# Shaping a nanobody against a Spo0A domain protein

Our target was a sporulation initiation factor Spo0A domain protein from Thomasclavelia: MNREFSIVILPKDQMIEKNSRDKNIFIMKRLYEIFLSIGAPNHLNGFGYLVSAIKRSCSDIEILTEITKELYPSVAREYSTTSSRVEQSIRHIIKVIWSNGNLVELEKMFGYRAKHRPCNSEFISMVTDRLLSEYKIYNE

Our binder started as this nanobody: QLQLVESGGGLVQAGGSMRLSCAASGSISAYHMGWHRQAPGKQRELVAAIGLEITAYDDSVKGRFTISRDNTKNTVYLQMNSLKVEDTAVYYCARWPPTYDGYAYWGQGTQVTVSS

Co-folded model of the target and the binder:
């Protein structure tokens, strides 16, 4: 592993939004736009699993400290599959994005964090944090 | 226009601690913030970054440095422990837009010198 950075997830500081329906609409539109721009292939099983994982993380940021115990099982229940298949499928689509996706767009979206392929938790955390930042600026 | 002012730098003995502060003239609450450093003859490098809820650290400082923010004071901090001579550099605070293709705002820098 050649990463120069590590990511530390701070638990708990969730912001209460005045209109959670508007937040969900904004988050989902931006998430699909981001995935289109970075070249995430939408026919891979990992695409749907990532969308679900990131949506859940935007709703409850603390789930990122319980990825194996809560996040993957929640996605697995939604798709009637196993936590192991969710994990593997997410790892696979991230590999495809870094191999065949739009690296210029990845740098625009994630900066220094786009230098090397992230692990699942890093990718989900980076996209979640980005979406929450975009929403907070939009809602100001 | 947004201004970032670093403070807290100076001379410190190896093994010591120091806390840097970065006061912003405007809101930082929605933005990613970070600390970079530049040693003489070296390129500027990212040391630590803080998003809304998550942090990232360069491997050379992990476990020794802690980035934090106080959005009510529009201030970002870098707590530096177990300092080494190789941490000697000018430290710069930055604020980024949500995408990194925009211009970052930079502070003027504060010198940190670690003596053996």
């Amino acid at each position: 592993m050649n990463r120069e950075f590590s990511i530390v997830i701070l638990p708990k500081d969730q912001m209460i939004e005045k209109n959670s329906r508007d937040k969900n609409i904004f988050i989902m539109k931006r998430l699909y736009e981001i995935f289109l721009s970075i070249g995430a292939p939408n026919h891979l099983n990992g695409f749907g699993y990532l969308v679900s994982a990131i949506k859940r993380s935007c709703s409850d940021i603390e789930i990122l400290t319980e990825i194996t115990k809560e996040l993957y099982p929640s996605v697995a229940r939604e798709y009637s599959t196993t936590s192991s298949r969710v994990e593997q499928s997410i790892r696979h689509i991230i590999k495809v994005i870094w191999s065949n996706g739009n690296l210029v767009e990845l740098e625009k979206m994630f900066g220094y964090r786009a230098k090397h392929r992230p692990c699942n938790s890093e990718f989900i955390s980076m996209v979640t944090d980005r979406l929450l930042s975009e929403y907070k600026i939009y809602n100001e | 226009q947004l201004q970032l002012v670093e403070s807290g730098g100076g001379l410190v003995q190896a093994g010591g601690s120091m806390r840097l502060s970065c006061a912003a003239s405007g809101s930082i609450s929605a933005y990613h913030m970070g600390w970079h450093r530049q040693a003489p003859g070296k390129q500027r490098e990212l040391v630590a970054a803080i998003g809304l809820e998550i942090t990232a650290y360069d491997d050379s400082v992990k476990g020794r440095f802690t980035i934090s923010r106080d959005n009510t004071k529009n201030t970002v901090y870098l707590q530096m422990n177990s300092l080494k001579v190789e941490d000697t550099a000018v430290y710069y605070c930055a604020r980024w837009p949500p995408t990194y293709d925009g211009y970052a705002y930079w502070g003027q820098g504060t010198q940190v010198t670690v003596s053996s």

The site was largely helical. The target offered charged Asp129 and Arg130, hydrophobic Met126, Leu132 and Ile137, and a nearby loop carrying Gly111 and Tyr112. Numbering ran sequentially along each chain, without an antibody scheme.

Every structure and outcome here was computed, and none was confirmed by experiment. Each mutant was built on the best design so far, the incumbent, and compared with it.

## 1. L52H

In the binder's CDR2, Leu52 rested against target Leu132 and Ser133, its backbone hydrogen-bonded to Asp129. What L52H did, basically, was reduce predicted binding. No reliable pose emerged, but a polar ring may have suited this partly greasy spot poorly.

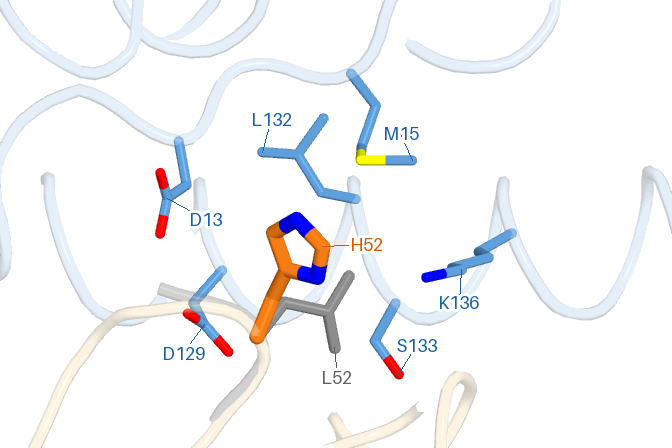
L52H overlaid on the earlier pose, with the old side chain gray, the new one orange, and target residues including Leu132 and Ser133 blue. Dashes in these pictures mark polar contacts in a single prediction; a bond that most other predictions lack is treated as absent in the text.

## 2. A56H

Ala56, also in CDR2, only grazed target Ser6, Ile7 and Tyr112. Against the incumbent, A56H won on predicted affinity by a wide margin and took its place. His56 leaned on target Tyr112 and hydrogen-bonded to it, the pose shifted, and binder Asp59 gained a hydrogen bond to target His116. The longer, polar side chain probably anchored a loop that alanine could scarcely reach.

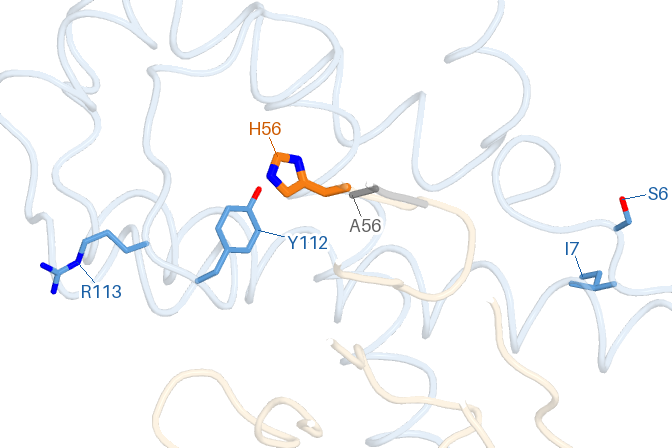
A56H with target Ser6, Ile7 and Tyr112.

## 3. E53D

The binder's Glu53, in CDR2, hydrogen-bonded through its backbone to target Asp129. With E53D, the binder was expected to bind far less avidly. The mutant could not be placed with confidence, and a backbone contact alone did not explain why side-chain length mattered.

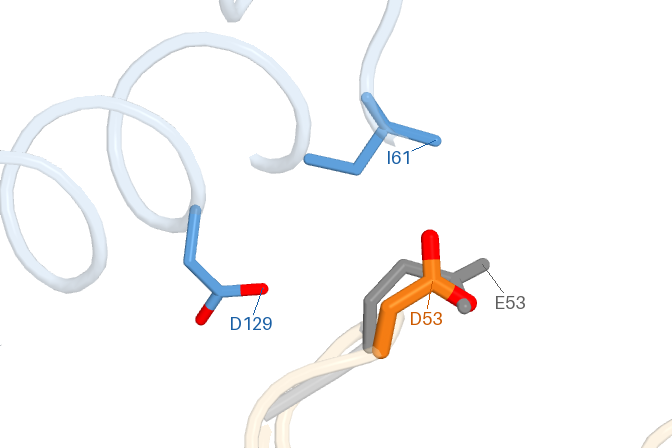
E53D with target Ile61 and Asp129.

## 4. I54S

Next door, binder Ile54 nestled against target Ser125, Met126 and Asp129, with a backbone hydrogen bond to that aspartate. I54S behaved computationally as a severely compromised binder, lacking a dependable pose. Small, polar serine presumably could not replace isoleucine's hydrophobic bulk against the helix.

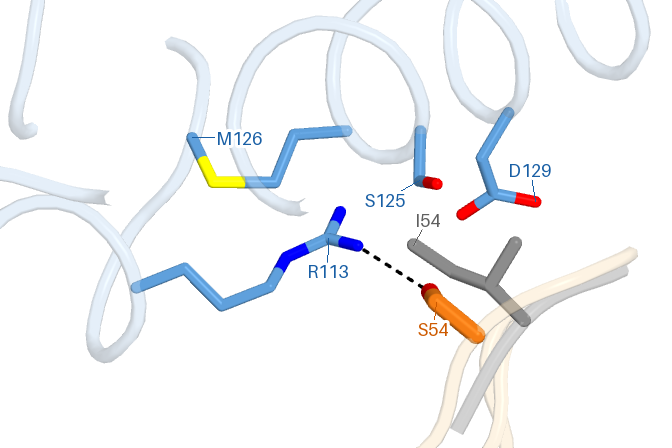
I54S with target Ser125, Met126 and Asp129.

## 5. L52V

Binder Leu52 still touched target Leu132 and Ser133 and bonded to Asp129. What L52V did was lower predicted binding. Val52 kept the backbone bond and Ser133 but lost Leu132. Elsewhere, binder Ile54 picked up target Ile61, while binder Asp59 lost its bond to target His116. Valine was probably too short to cover leucine's patch.

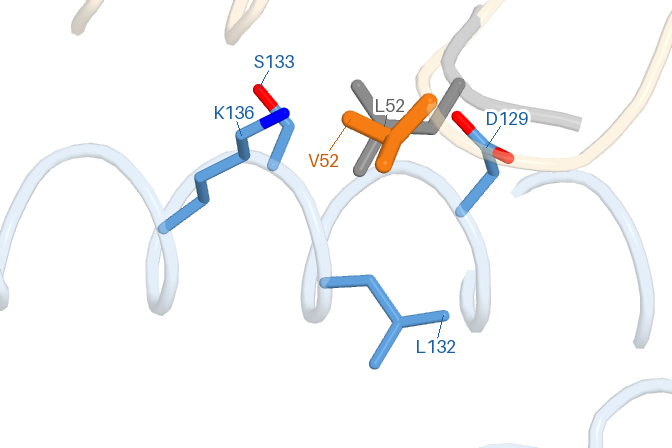
L52V with target Asp129, Leu132 and Ser133.

## 6. Y100R

In CDR3, Tyr100 hydrogen-bonded to target Ser37 and Glu105 and lay against Glu105 and Lys108. Against the incumbent, Y100R lost heavily on predicted affinity. There was no trustworthy pose to inspect, though losing the ring or bringing positive charge near target Lys108 could have been responsible.

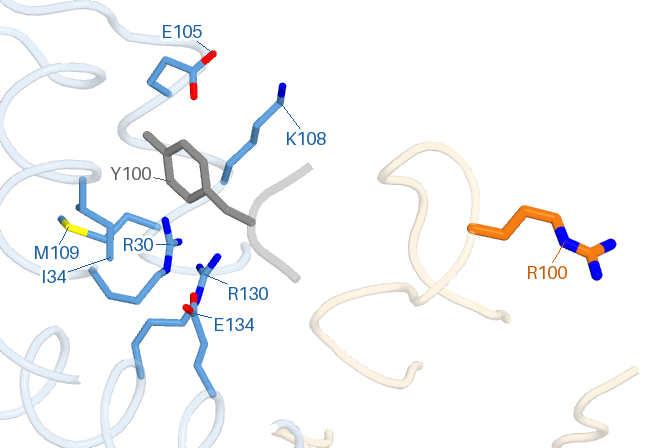
Y100R overlaid on the earlier pose, with target Arg30, Glu105 and Lys108.

## 7. W96Q

Trp96 of CDR3 contacted target Gly111 and Tyr112 and hydrogen-bonded to the glycine's backbone. With W96Q, the binder was predicted to bind far more avidly, and this mutant became the incumbent.

Gln96 kept both Gly111 interactions and added a hydrogen bond to target Arg130. The backbone of binder Pro97 also bonded to that arginine, and binder Ala49 met target Tyr112. A slimmer side chain, able to both donate and accept hydrogen bonds, likely fitted better between loop and helix.

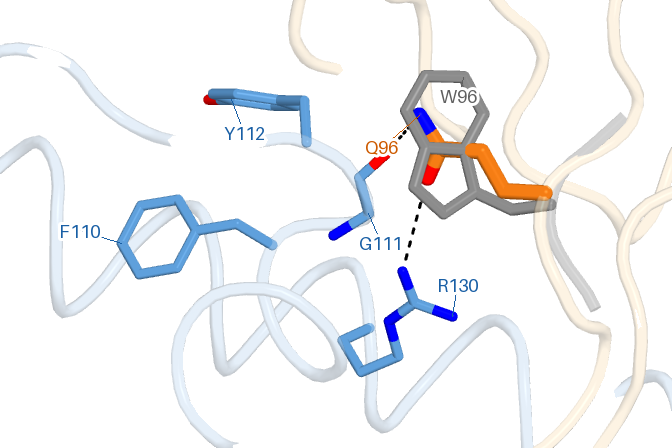
W96Q with target Gly111, Tyr112 and Arg130.

## 8. H32R

In CDR1, His32 sat against target Asp129 and Arg130, hydrogen-bonding to the former. H32R behaved as a compromised binder in the predictions. Arg32 formed a salt bridge with target Asp129 and bonded to the backbones of Met109 and Phe110, but brought its charge close to Arg130. Binder Leu52 and Ile54 each lost an interaction with target Asp129. Repulsion and crowding plausibly outweighed the new bonds.

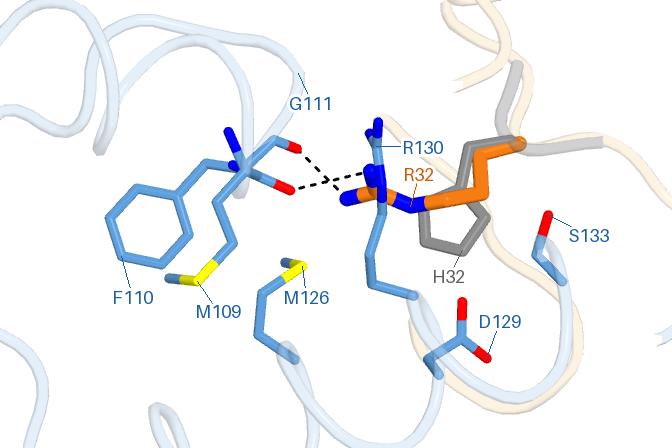
H32R with target Met109, Phe110, Asp129 and Arg130.

## 9. Q96Y

The binder's Gln96 linked target Gly111 and Arg130. What Q96Y did, basically, was weaken modelled binding. Tyr96 still touched the glycine but made neither hydrogen bond, although the backbone of binder Pro98 gained one to target Arg130. Like tryptophan, tyrosine seemed less able than glutamine to span these polar partners.

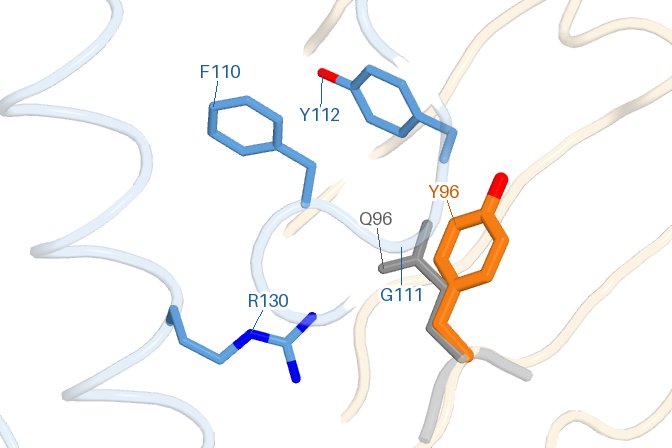
Q96Y with target Gly111 and Arg130.

## 10. H32Y

Back in CDR1, His32 remained against target Asp129 and Arg130. H32Y lost to the incumbent on computed affinity. Tyr32 kept those contacts, reached target Ser133 and bonded to the Arg130 backbone. Yet binder Ala49, Ile54 and Gln96 each gave up an interaction, suggesting that the larger ring gained locally at the wider interface's expense.

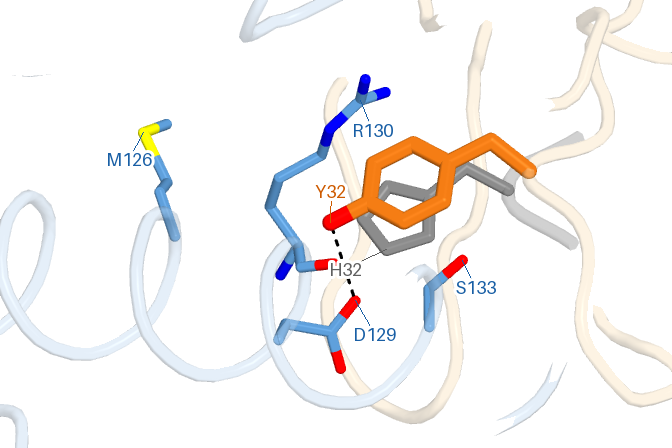
H32Y with target Asp129, Arg130 and Ser133.

## 11. T99L

Thr99 in CDR3 merely brushed target Glu134. With T99L, the binder was expected to bind more avidly, giving us a new incumbent. Leu99 settled among target Ile34, Met109, Arg130 and Glu134, with a backbone hydrogen bond to the glutamate. Target Arg130 gained a bond to binder His32 and lost one to binder Pro97. Leucine probably filled a partly hydrophobic hollow that threonine had left open.

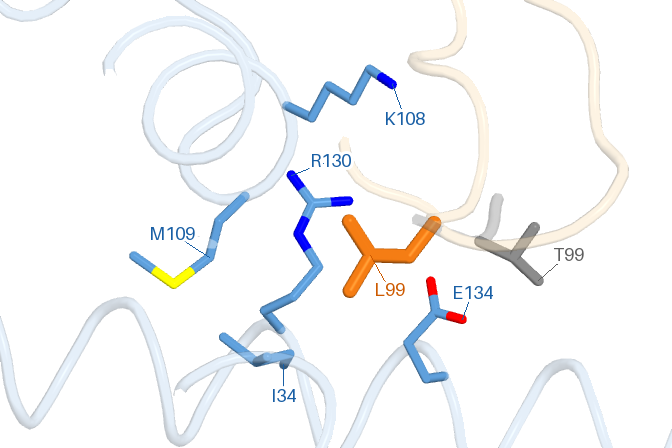
T99L with target Ile34, Met109, Arg130 and Glu134.

## 12. G51H

Gly51 in CDR2 had only glancing contact with target Asp129. G51H behaved computationally as a badly compromised binder, and its placement was uncertain. Perhaps there was no room for a ring, or the loop needed glycine's flexibility.

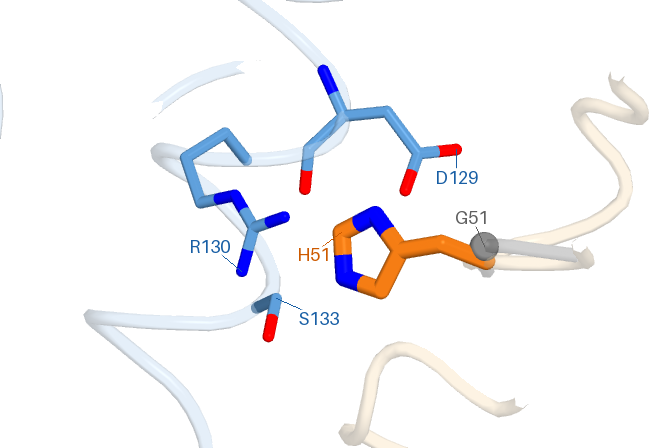
G51H overlaid on the earlier pose, with target Asp129, Arg130 and Ser133.

## 13. H56L

Binder His56 held target Tyr112 through packing and a hydrogen bond. What H56L did was reduce predicted binding. Leu56 touched target Tyr112 and Met126 but could not make the bond, and binder Ala49 lost contact with the tyrosine. Extra hydrophobic contact apparently did not repay those losses.

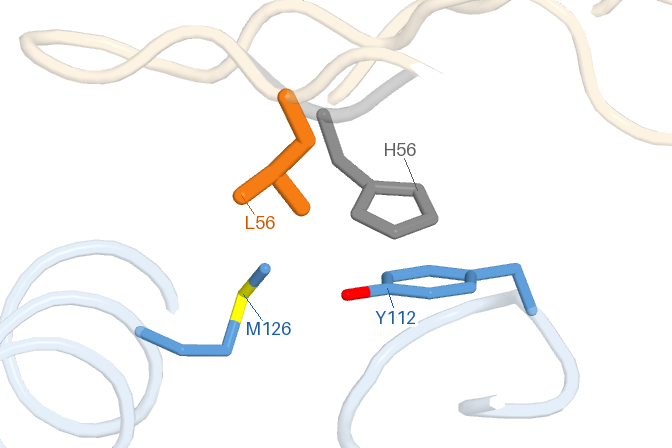
H56L with target Tyr112 and Met126.

## 14. H32W

By now, binder His32 hydrogen-bonded to both target Asp129 and Arg130. Against the incumbent, H32W lost on predicted affinity. Trp32 added contact with target Met126 but bonded only to Asp129, and binder Ala49 again parted from target Tyr112. As with arginine and tyrosine, size was a likely problem.

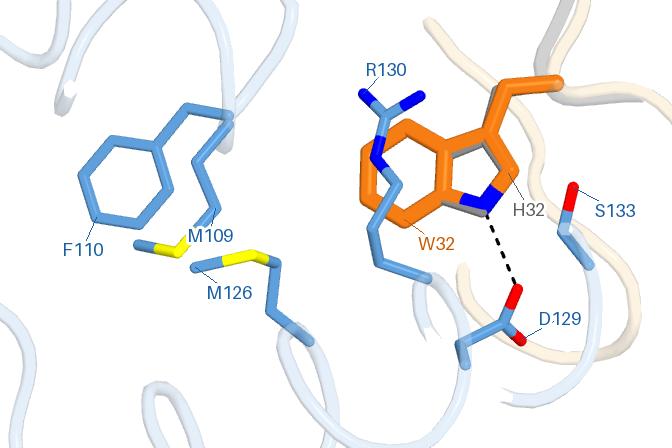
H32W with target Met126, Asp129 and Arg130.

## 15. D58A

Asp58 of CDR2 formed a salt bridge with target Lys115. With D58A, the binder was predicted to bind far less avidly. No convincing pose remained, which suggested that the charge pair had helped secure the target's loop.

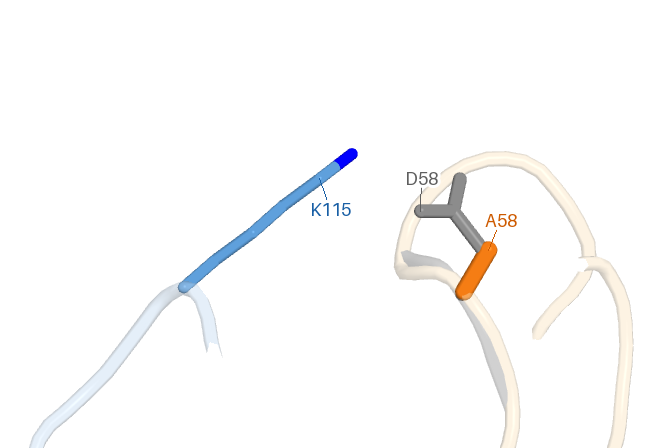
D58A overlaid on the earlier pose, with target Lys115.

## 16. P98D

Pro98 in CDR3 lay against target Ile137. P98D behaved as a poorer binder in the modelling. Asp98 kept that contact, and binder Pro97 and Tyr100 gained interactions. However, binder Gln96 lost its bond to target Gly111, binder Leu99 left target Ile34, and binder Ala30 left target Ile137. Proline's rigidity may have kept CDR3 in register.

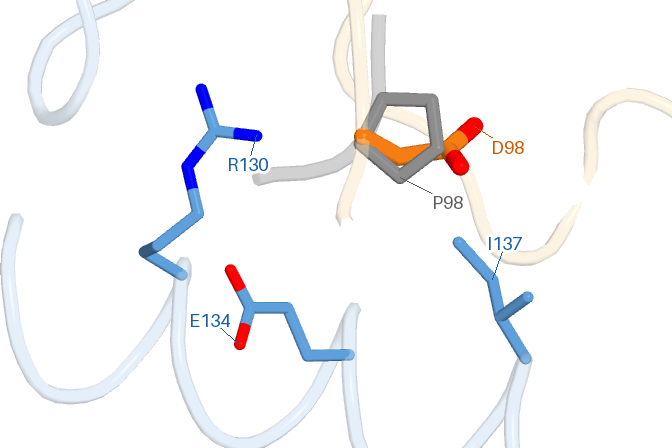
P98D with target Arg130, Glu134 and Ile137.

## 17. L99E

Binder Leu99 was tucked among target Ile34, Met109, Arg130 and Glu134. What L99E did, basically, was cut predicted binding sharply. Glu99 only skimmed target Arg130. A carboxylate was probably unwelcome beside hydrophobic side chains and the target's negatively charged Glu134.

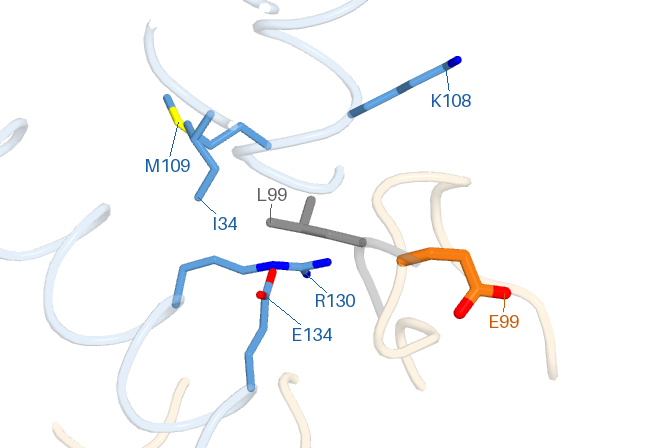
L99E with target Ile34, Met109, Arg130 and Glu134.

## What the predictions favored

The overall best design carried A56H, W96Q and T99L, and far surpassed the start in predicted binding: QLQLVESGGGLVQAGGSMRLSCAASGSISAYHMGWHRQAPGKQRELVAAIGLEITHYDDSVKGRFTISRDNTKNTVYLQMNSLKVEDTAVYYCARQPPLYDGYAYWGQGTQVTVSS

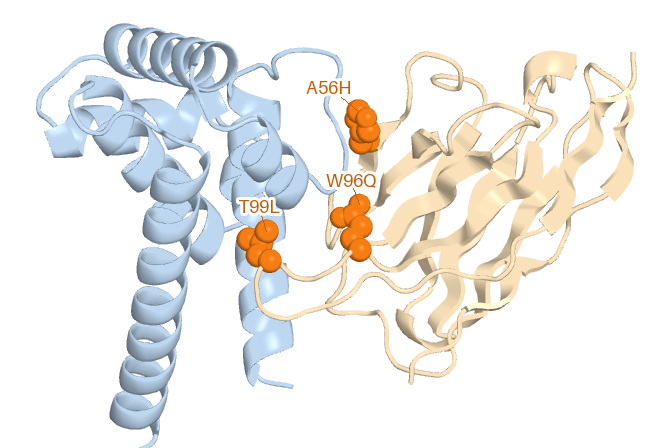
The whole final complex, with the target pale blue, the binder pale orange, and side chains differing from the start as orange spheres.

The confidently modelled interface centered on target Asp129 and Arg130. There the predictions favored moderately sized polar side chains on the binder: His32 bonded to both, while Gln96 joined the arginine to target Gly111. The binder's backbone at positions 52 to 54 also gripped the aspartate.

Around that center, they favored aliphatic bulk at binder Leu52, Ile54 and Leu99. Along the target's loop, they preferred a hydrogen-bonding ring at binder position 56 for target Tyr112, and an acid at 58 for target Lys115. Binder Gly51, Glu53, Pro98 and Tyr100 were worth keeping, though each faced only one alternative.

The changes to avoid in the binder, by these predictions, were larger side chains at 32, 51 and 96, shorter or polar ones at 52 and 54, loss of the acid at 58, and negative charge at 98 or 99.